The target is a bacterial protein containing an Activator of Hsp90 ATPase homologue 1/2-like C-terminal domain. Its site combines acidic loops and strands with helices bearing aromatic and charged side chains.

Target sequence: MANIRHNLTISTPLEQVYDAITSENGLRGWWTNEATAKPEVGHINHFRFGDDYFNKMKILKLNSPNEVRWECVDGDREWIGTHLSFELEEKEGNTFLKFSHLNWAEETEFYGFCNHHWGRFLDSLKSLCETGEGKPFIG

Starting antibody Fv: VH: EVHLVESGGALVKPGGSLKLSCAASGFEISRYRMSWVRQTPDKRLEWVATITALDGKTYYPDSVKGQFTISRDNAKNTLYLQMSSLKSEDTAMYYCSISTFFVMMYWGQGTSVTVSS VL: DVLMTQTPLSLPVSLGDQASISCKSSQSLDEGDWYNSLEWYLQKPGQSPKLLVYKVSNRLSGVPDRFSGSGSGTDFTLKISRVEAEDLGTYYCFQRFKYLYAFGGGTKLEIK

In silico complex, binder last:
């Protein structure tokens, strides 16, 4: 069992980062423009990456403004059963984000691919929050 | 375990038609991008068709557009290539492939098509 | 359409030699784009092609570390630091530009 982890500082108030991670417009702004989302525990967000790849993520926790947790319930076979965890805390007027993609069965080629792209998409989140422009996947 | 078996290759006359099959096991083809790639007698590899996973969109190079049609039957877990107006240039070994994380990870053994008078 | 020019067409070597295969594309690769990839395949006699390297430089699991891919833009290289008998066969570079696919003409790696 393996976990992907990324920590970063975002020069933006906590509530704005939380909104970017939970709202449909936020998720479309940094991750994929083909997202549907609603910030309700138990709701299943849909994330599509072009014509070949998708993930459905059930919201397990929405502890505003500090914690978001999702479980992958459908999509890529290696993602199913894994969790995304966003932990946010204020540091010196900025947001410190601890991101985790938890419970991978093993460190596969796709695990390595996702580890790289999480780094890139989390930089997209940082850019969205700090400048108003992210670099999401465009379908 | 992923397994792909092509069939339906034959000797056909110019202008003829042929339908190739690619039977898949070990996974559901509806969840993956699939392609046909041919290898001509001079050993060159040529992409000829792709079908996408989610929407079933199809793509072809200009050389075979309007001549070849890729399709699949999810109930039979089988990919097809319908070829029409065949020419000697279409003589090749035809492989199907299945993509995982956007690379052609698995290939079949191929089926041979010969277009000759 | 994308054109891939692969050189050399034939590469005779002695076992233990370093081998280098070049691939040049008519379409610049944007390595940041999810749908774009530059790949290397090996086809041994009587077999279908098998993936070795994807996204320019990422070796598939089980591929020996004597294989290395490199390059950017339009120019790409596959190197084999010490050729072994199991490495003999025909190598193909391949570029995907979203849904358009193109192969290089192939390089036959053979004993001189």

Numbering is sequential along each chain, and antibody positions are labelled heavy or light. Initially, heavy CDR1 and CDR2 engage target Asp51, Asp52 and Asp74. All structures and outcomes come from computational prediction rather than measurement. Each variant is built on and compared with the incumbent, the best design so far.

## Variant 1: heavy 101, light 61

Heavy Phe101 to Arg accompanies light Ser61 to Thr. The phenylalanine has no consistent target contact, while the serine hydrogen-bonds to target Glu109. Predicted affinity decreases sharply, and both mutations are dropped. The variant cannot be placed reliably on the target, so contacts offer no explanation, and neither mutation can be singled out.

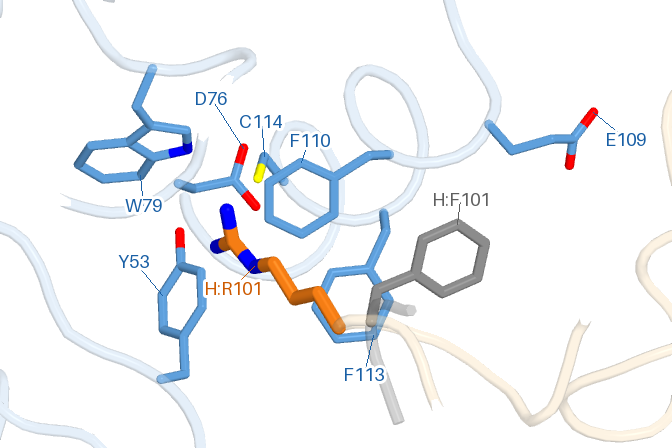
Heavy Phe101 to Arg, overlaid on the earlier pose, with the old side chain gray, the new one orange and target residues, including Tyr53, Phe110 and Phe113, blue. These views use one predicted model apiece and draw its polar contacts as dashes; the text follows the consensus of the predictions, so the two can differ.

## Variant 2: heavy 100

Heavy Thr100 to Leu changes a CDR3 residue with no stable target contact. Predicted binding is improved, and this variant becomes the incumbent. Leucine lies against target Glu109 and Phe113, probably supplying nonpolar reach that threonine lacks. Heavy Phe101 now engages target Tyr53 and His117, although some light-chain contacts with target Phe49 and Glu109 disappear.

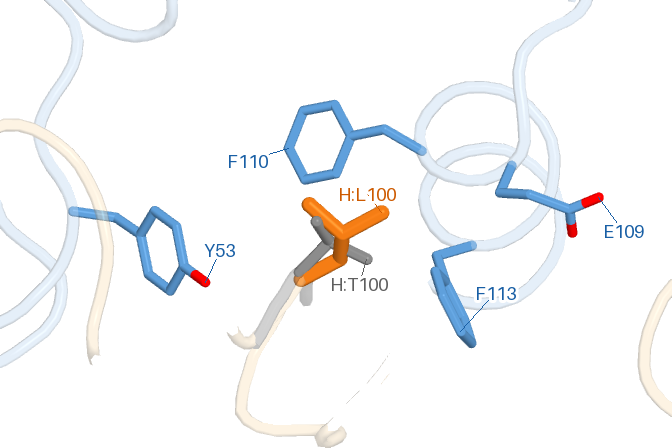
Heavy Thr100 to Leu near target Glu109 and Phe113, with the old binder overlaid on the new pose.

## Variant 3: heavy 100, light 97

Heavy Leu100 to Phe is paired with light Phe97 to Leu. The heavy residue touches target Glu109 and Phe113; the light one has no persistent target contact. The pair comes out behind in the prediction and is discarded. Heavy Phe100 only grazes target Tyr53, and heavy Phe101 loses target His117. The ring may fit poorly, though the light mutation could also contribute.

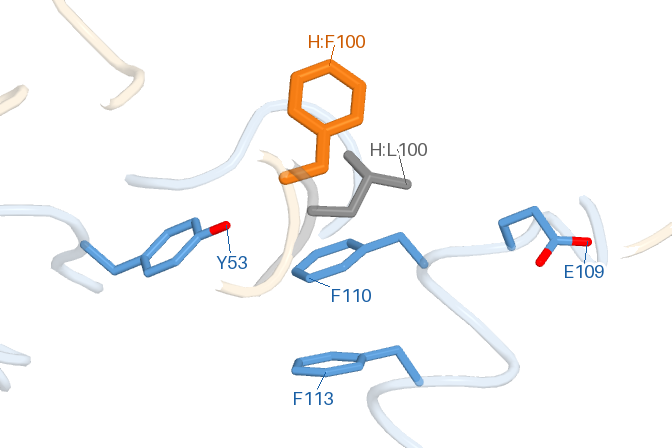
Heavy Leu100 to Phe beside target Tyr53, Glu109 and Phe113.

## Variant 4: light 54

Light Tyr54 to His alters a framework residue resting against target Phe113 and His116. Predicted affinity increases, and the mutation is carried forward. Histidine keeps only the Phe113 contact. No added contact explains the gain, but a smaller side chain may sit more easily against this helix.

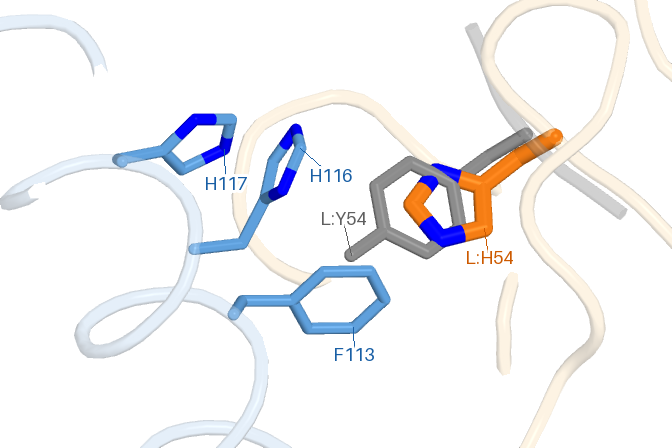
Light Tyr54 to His near target Phe113, His116 and His117.

## Variant 5: heavy 101, light 54

Heavy Phe101 to Leu is combined with the reversion light His54 to Tyr. The phenylalanine contacts target Tyr53 and His117 and makes a backbone hydrogen bond to Tyr53; the histidine touches target Phe113. Predicted binding is much weaker, so the incumbent stays. Leucine shifts to target Glu109, Phe110 and Phe113, while tyrosine finds no lasting contact. Either mutation could account for the decline.

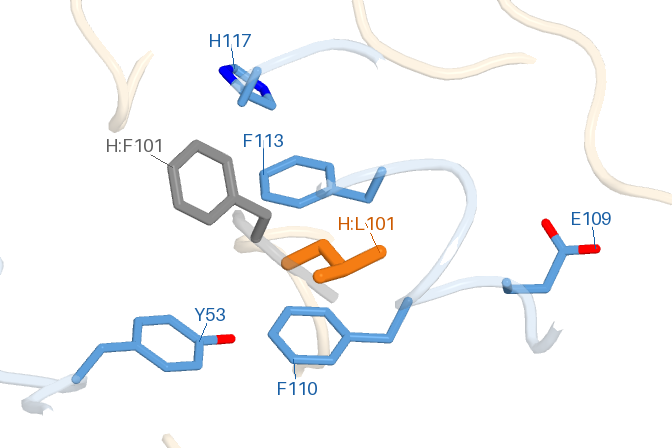
Heavy Phe101 to Leu among target Tyr53, Glu109, Phe110, Phe113 and His117.

## Variant 6: heavy 101

Heavy Phe101 to Leu now appears alone, replacing the ring that meets target Tyr53 and His117. It is predicted to be highly damaging and is not kept. Leucine contacts target Glu109 and Phe110 instead, and both it and heavy Phe102 lose target Tyr53. The aromatic ring probably helps seat CDR3 between strand and helix.

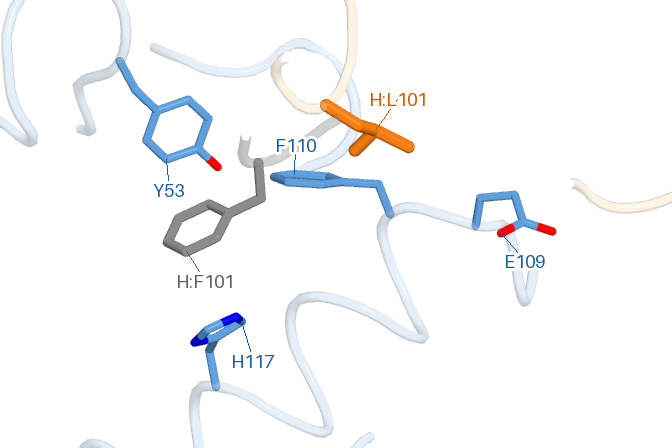
Heavy Phe101 to Leu with target Tyr53, Glu109, Phe110 and His117.

## Variant 7: heavy 33

Heavy Arg33 to Gly removes a CDR1 side chain that lies against target Asp52 and forms a salt bridge with it. Predicted affinity decreases steeply, leaving the incumbent in place. No reliable binding pose emerges. Loss of the charge pair is a plausible cause, and glycine may also loosen the loop.

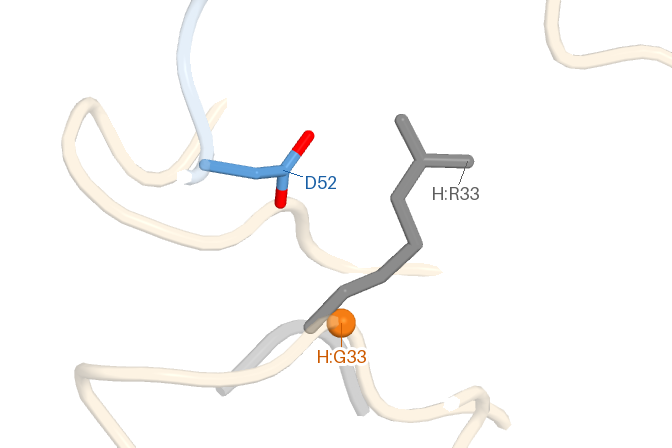
Heavy Arg33 to Gly beside target Asp52, with the variant overlaid on the earlier pose.

## Variant 8: heavy 55 and 101

Heavy Asp55 to Ser joins heavy Phe101 to Leu. The aspartate pairs with target Arg48 but sits against the like-charged target Asp51; the phenylalanine contacts target Tyr53 and His117. Predicted binding is reduced, and neither mutation is retained.

Serine hydrogen-bonds to target Asp51, while leucine keeps the backbone bond to target Tyr53 and touches Tyr53, Phe110, Phe113 and His117. The decline is smaller than with leucine alone, perhaps because serine relieves charge repulsion. Even with these contacts, leucine seems an incomplete substitute for the ring.

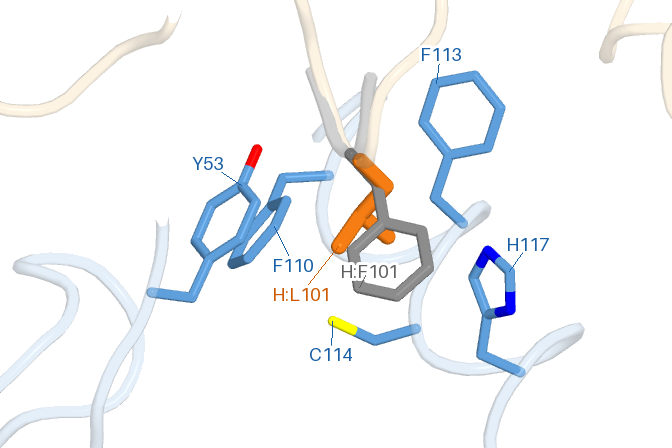
Heavy Phe101 to Leu amid target Tyr53, Phe110, Phe113 and His117.

## Variant 9: light 34

Light Trp34 to Gly changes a CDR1 residue that contacts target His117, Arg120, Phe121 and Phe137 and hydrogen-bonds to the backbone of target Lys135. The variant comes out far behind in the prediction and is set aside. Glycine merely brushes target Arg120 and Phe137, suggesting that the broad indole ring supplies important packing.

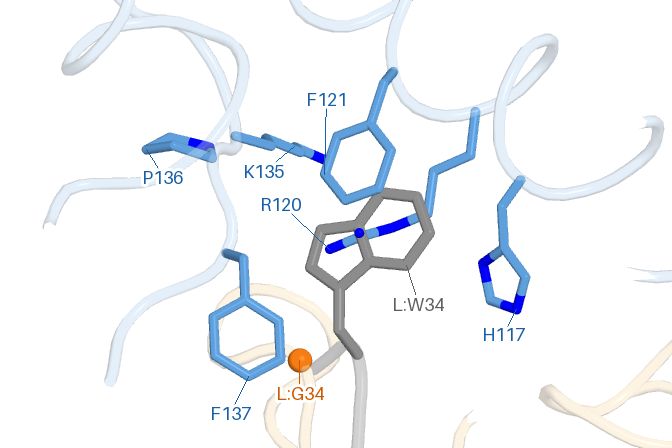
Light Trp34 to Gly near target His117, Arg120, Phe121, Lys135 and Phe137.

## Variant 10: light 54

Light His54 to Leu replaces the ring touching target Phe113. Predicted binding is essentially unchanged, and the incumbent keeps histidine. Leucine makes the same contact. Since it matches histidine, which outperforms tyrosine, moderate size appears to matter more here than aromaticity or polarity.

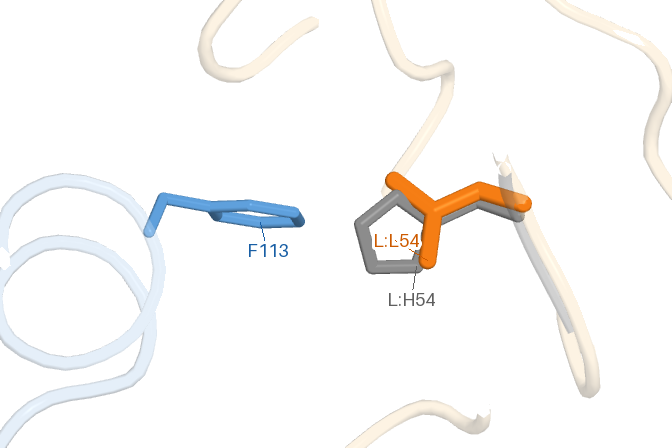
Light His54 to Leu beside target Phe113.

## Variant 11: light 34

Light Trp34 to Phe puts a smaller ring where the indole meets target His117, Arg120, Phe121, Phe137 and the Lys135 backbone. Predicted binding is greatly reduced, so tryptophan stays. Phenylalanine preserves the aromatic contacts but loses target Arg120 and the hydrogen bond to Lys135. The position probably needs tryptophan's larger surface, its ring NH, or both.

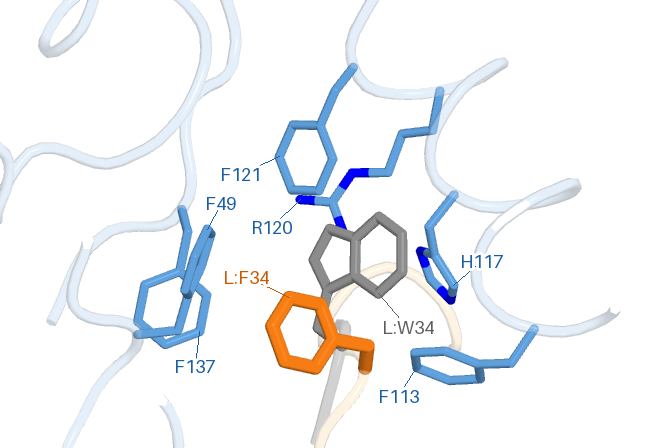
Light Trp34 to Phe near target His117, Arg120, Phe121 and Phe137, with the old binder overlaid on the new pose.

## Variant 12: heavy 53

Heavy Ala53 to Lys lengthens a CDR2 residue that rests on target Asp52 and hydrogen-bonds through its backbone to target Asp51 and Asp52. The mutation is predicted to be severely damaging and is dropped. Lysine still touches Asp52 and gains a salt bridge to target Asp76, but the backbone bonds vanish. Its bulk likely disturbs a close fit that the new charge pair cannot replace.

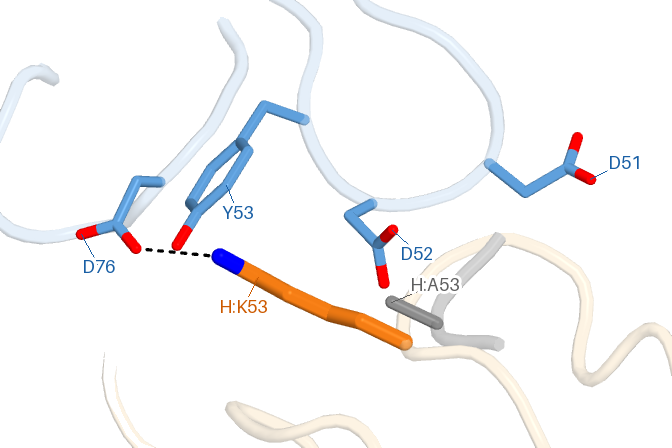
Heavy Ala53 to Lys with target Asp51, Asp52 and Asp76.

## Variant 13: heavy 32, light 58

Heavy Tyr32 to Arg comes with light Asn58 to His. The tyrosine lacks a consistent target contact, and the asparagine hydrogen-bonds to target His116. Predicted binding is stronger, and both mutations enter the incumbent.

Arginine forms a salt bridge with target Asp76, while histidine keeps the bond to target His116 and adds packing against it. Heavy Arg31 also gains contact with target Phe54 and a salt bridge to target Asp74. Better charge matching and closer packing may both help, but their contributions cannot be separated.

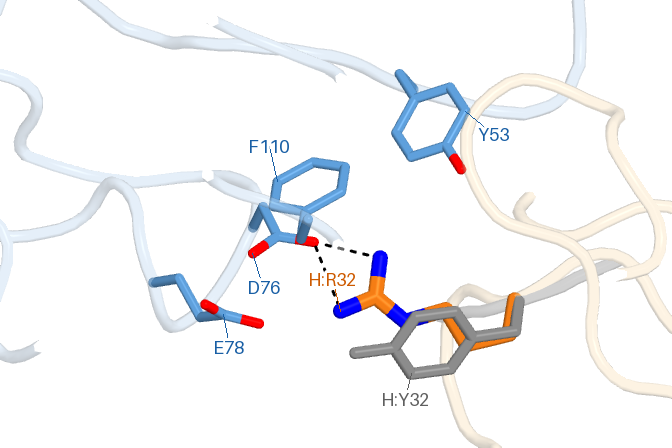
Heavy Tyr32 to Arg near target Asp76 and Glu78.

## Variant 14: heavy 100

Heavy Leu100 to Phe, this time alone, replaces a side chain touching target Glu109, Phe110 and Phe113. Predicted affinity decreases, and leucine remains. The ring keeps both target phenylalanines but loses Glu109. Leucine appears to offer more reach than threonine without the rigid bulk of phenylalanine.

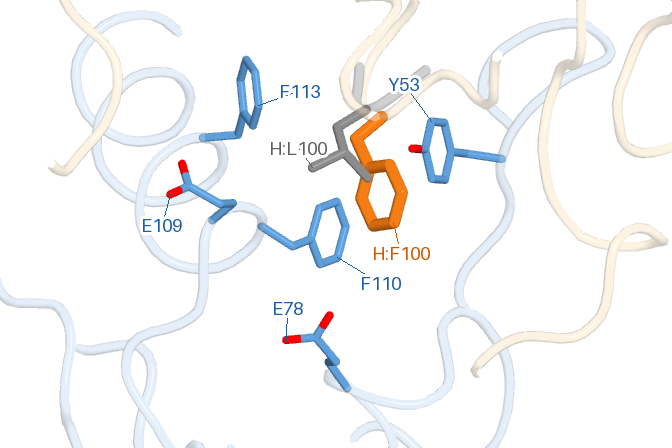
Heavy Leu100 to Phe among target Glu109, Phe110 and Phe113.

## Variant 15: heavy 54

Heavy Leu54 to His alters a CDR2 residue that spans target Asp51, Asp52, Tyr53 and Phe54 and shares a backbone hydrogen bond with Asp51. Predicted binding is far weaker, and the incumbent holds. Histidine retains only target Asp52 and Phe54, and light Trp34 loses its bond to target Lys135. The flat, polar ring probably fits this surface less closely.

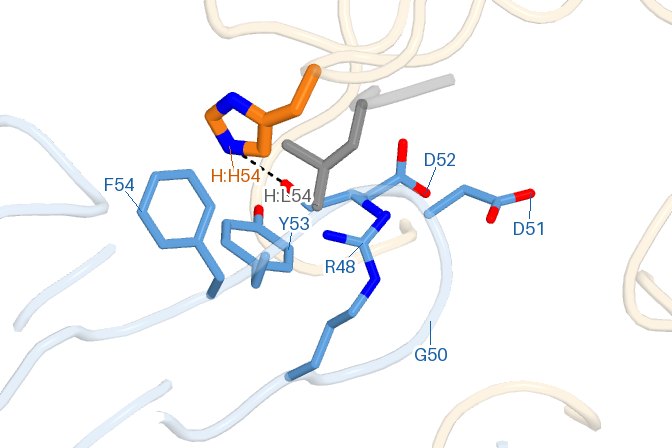
Heavy Leu54 to His beside target Asp51, Asp52, Tyr53 and Phe54.

## The resulting design

The best design carries heavy Tyr32 to Arg, heavy Thr100 to Leu, light Tyr54 to His and light Asn58 to His. It comes out far ahead of the start in the prediction, with a confidently modelled interface.

Final sequence: VH: EVHLVESGGALVKPGGSLKLSCAASGFEISRRRMSWVRQTPDKRLEWVATITALDGKTYYPDSVKGQFTISRDNAKNTLYLQMSSLKSEDTAMYYCSISLFFVMMYWGQGTSVTVSS VL: DVLMTQTPLSLPVSLGDQASISCKSSQSLDEGDWYNSLEWYLQKPGQSPKLLVHKVSHRLSGVPDRFSGSGSGTDFTLKISRVEAEDLGTYYCFQRFKYLYAFGGGTKLEIK

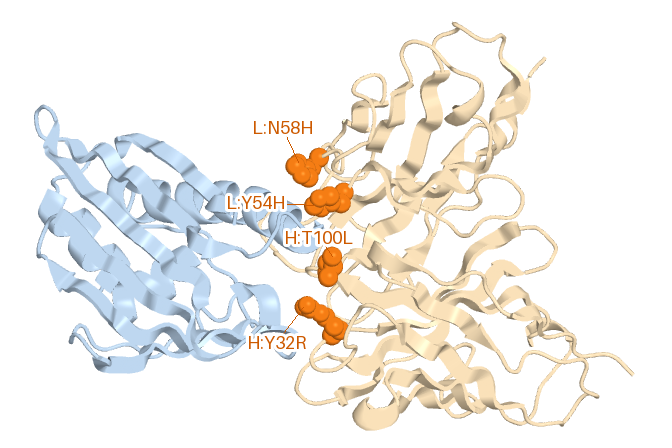
The final complex, with the target pale blue, the binder pale orange and side chains that differ from the start as orange spheres.

## What the predictions favor

Against the target's acidic surface, the predictions favor basic side chains: heavy Arg33 opposite Asp52 and, on less direct evidence, heavy Arg31 and Arg32 opposite Asp74 and Asp76. Nearby, they favor a small heavy Ala53 and an aliphatic heavy Leu54, which preserve backbone bonding to target Asp51.

Along the target's helical face, they favor leucine at heavy 100, phenylalanine at heavy 101 and tryptophan at light 34. Medium-sized histidine or leucine suits light 54, against target Phe113. Histidine at light 58 is supported only together with heavy Arg32.

The changes to avoid are removing the heavy Arg33 side chain, shrinking light Trp34, replacing the heavy Phe101 ring, and exchanging leucine for phenylalanine at heavy 100 or histidine at heavy 54. Added positive charge is also disfavored where it costs backbone hydrogen bonds, as lysine does at heavy 53.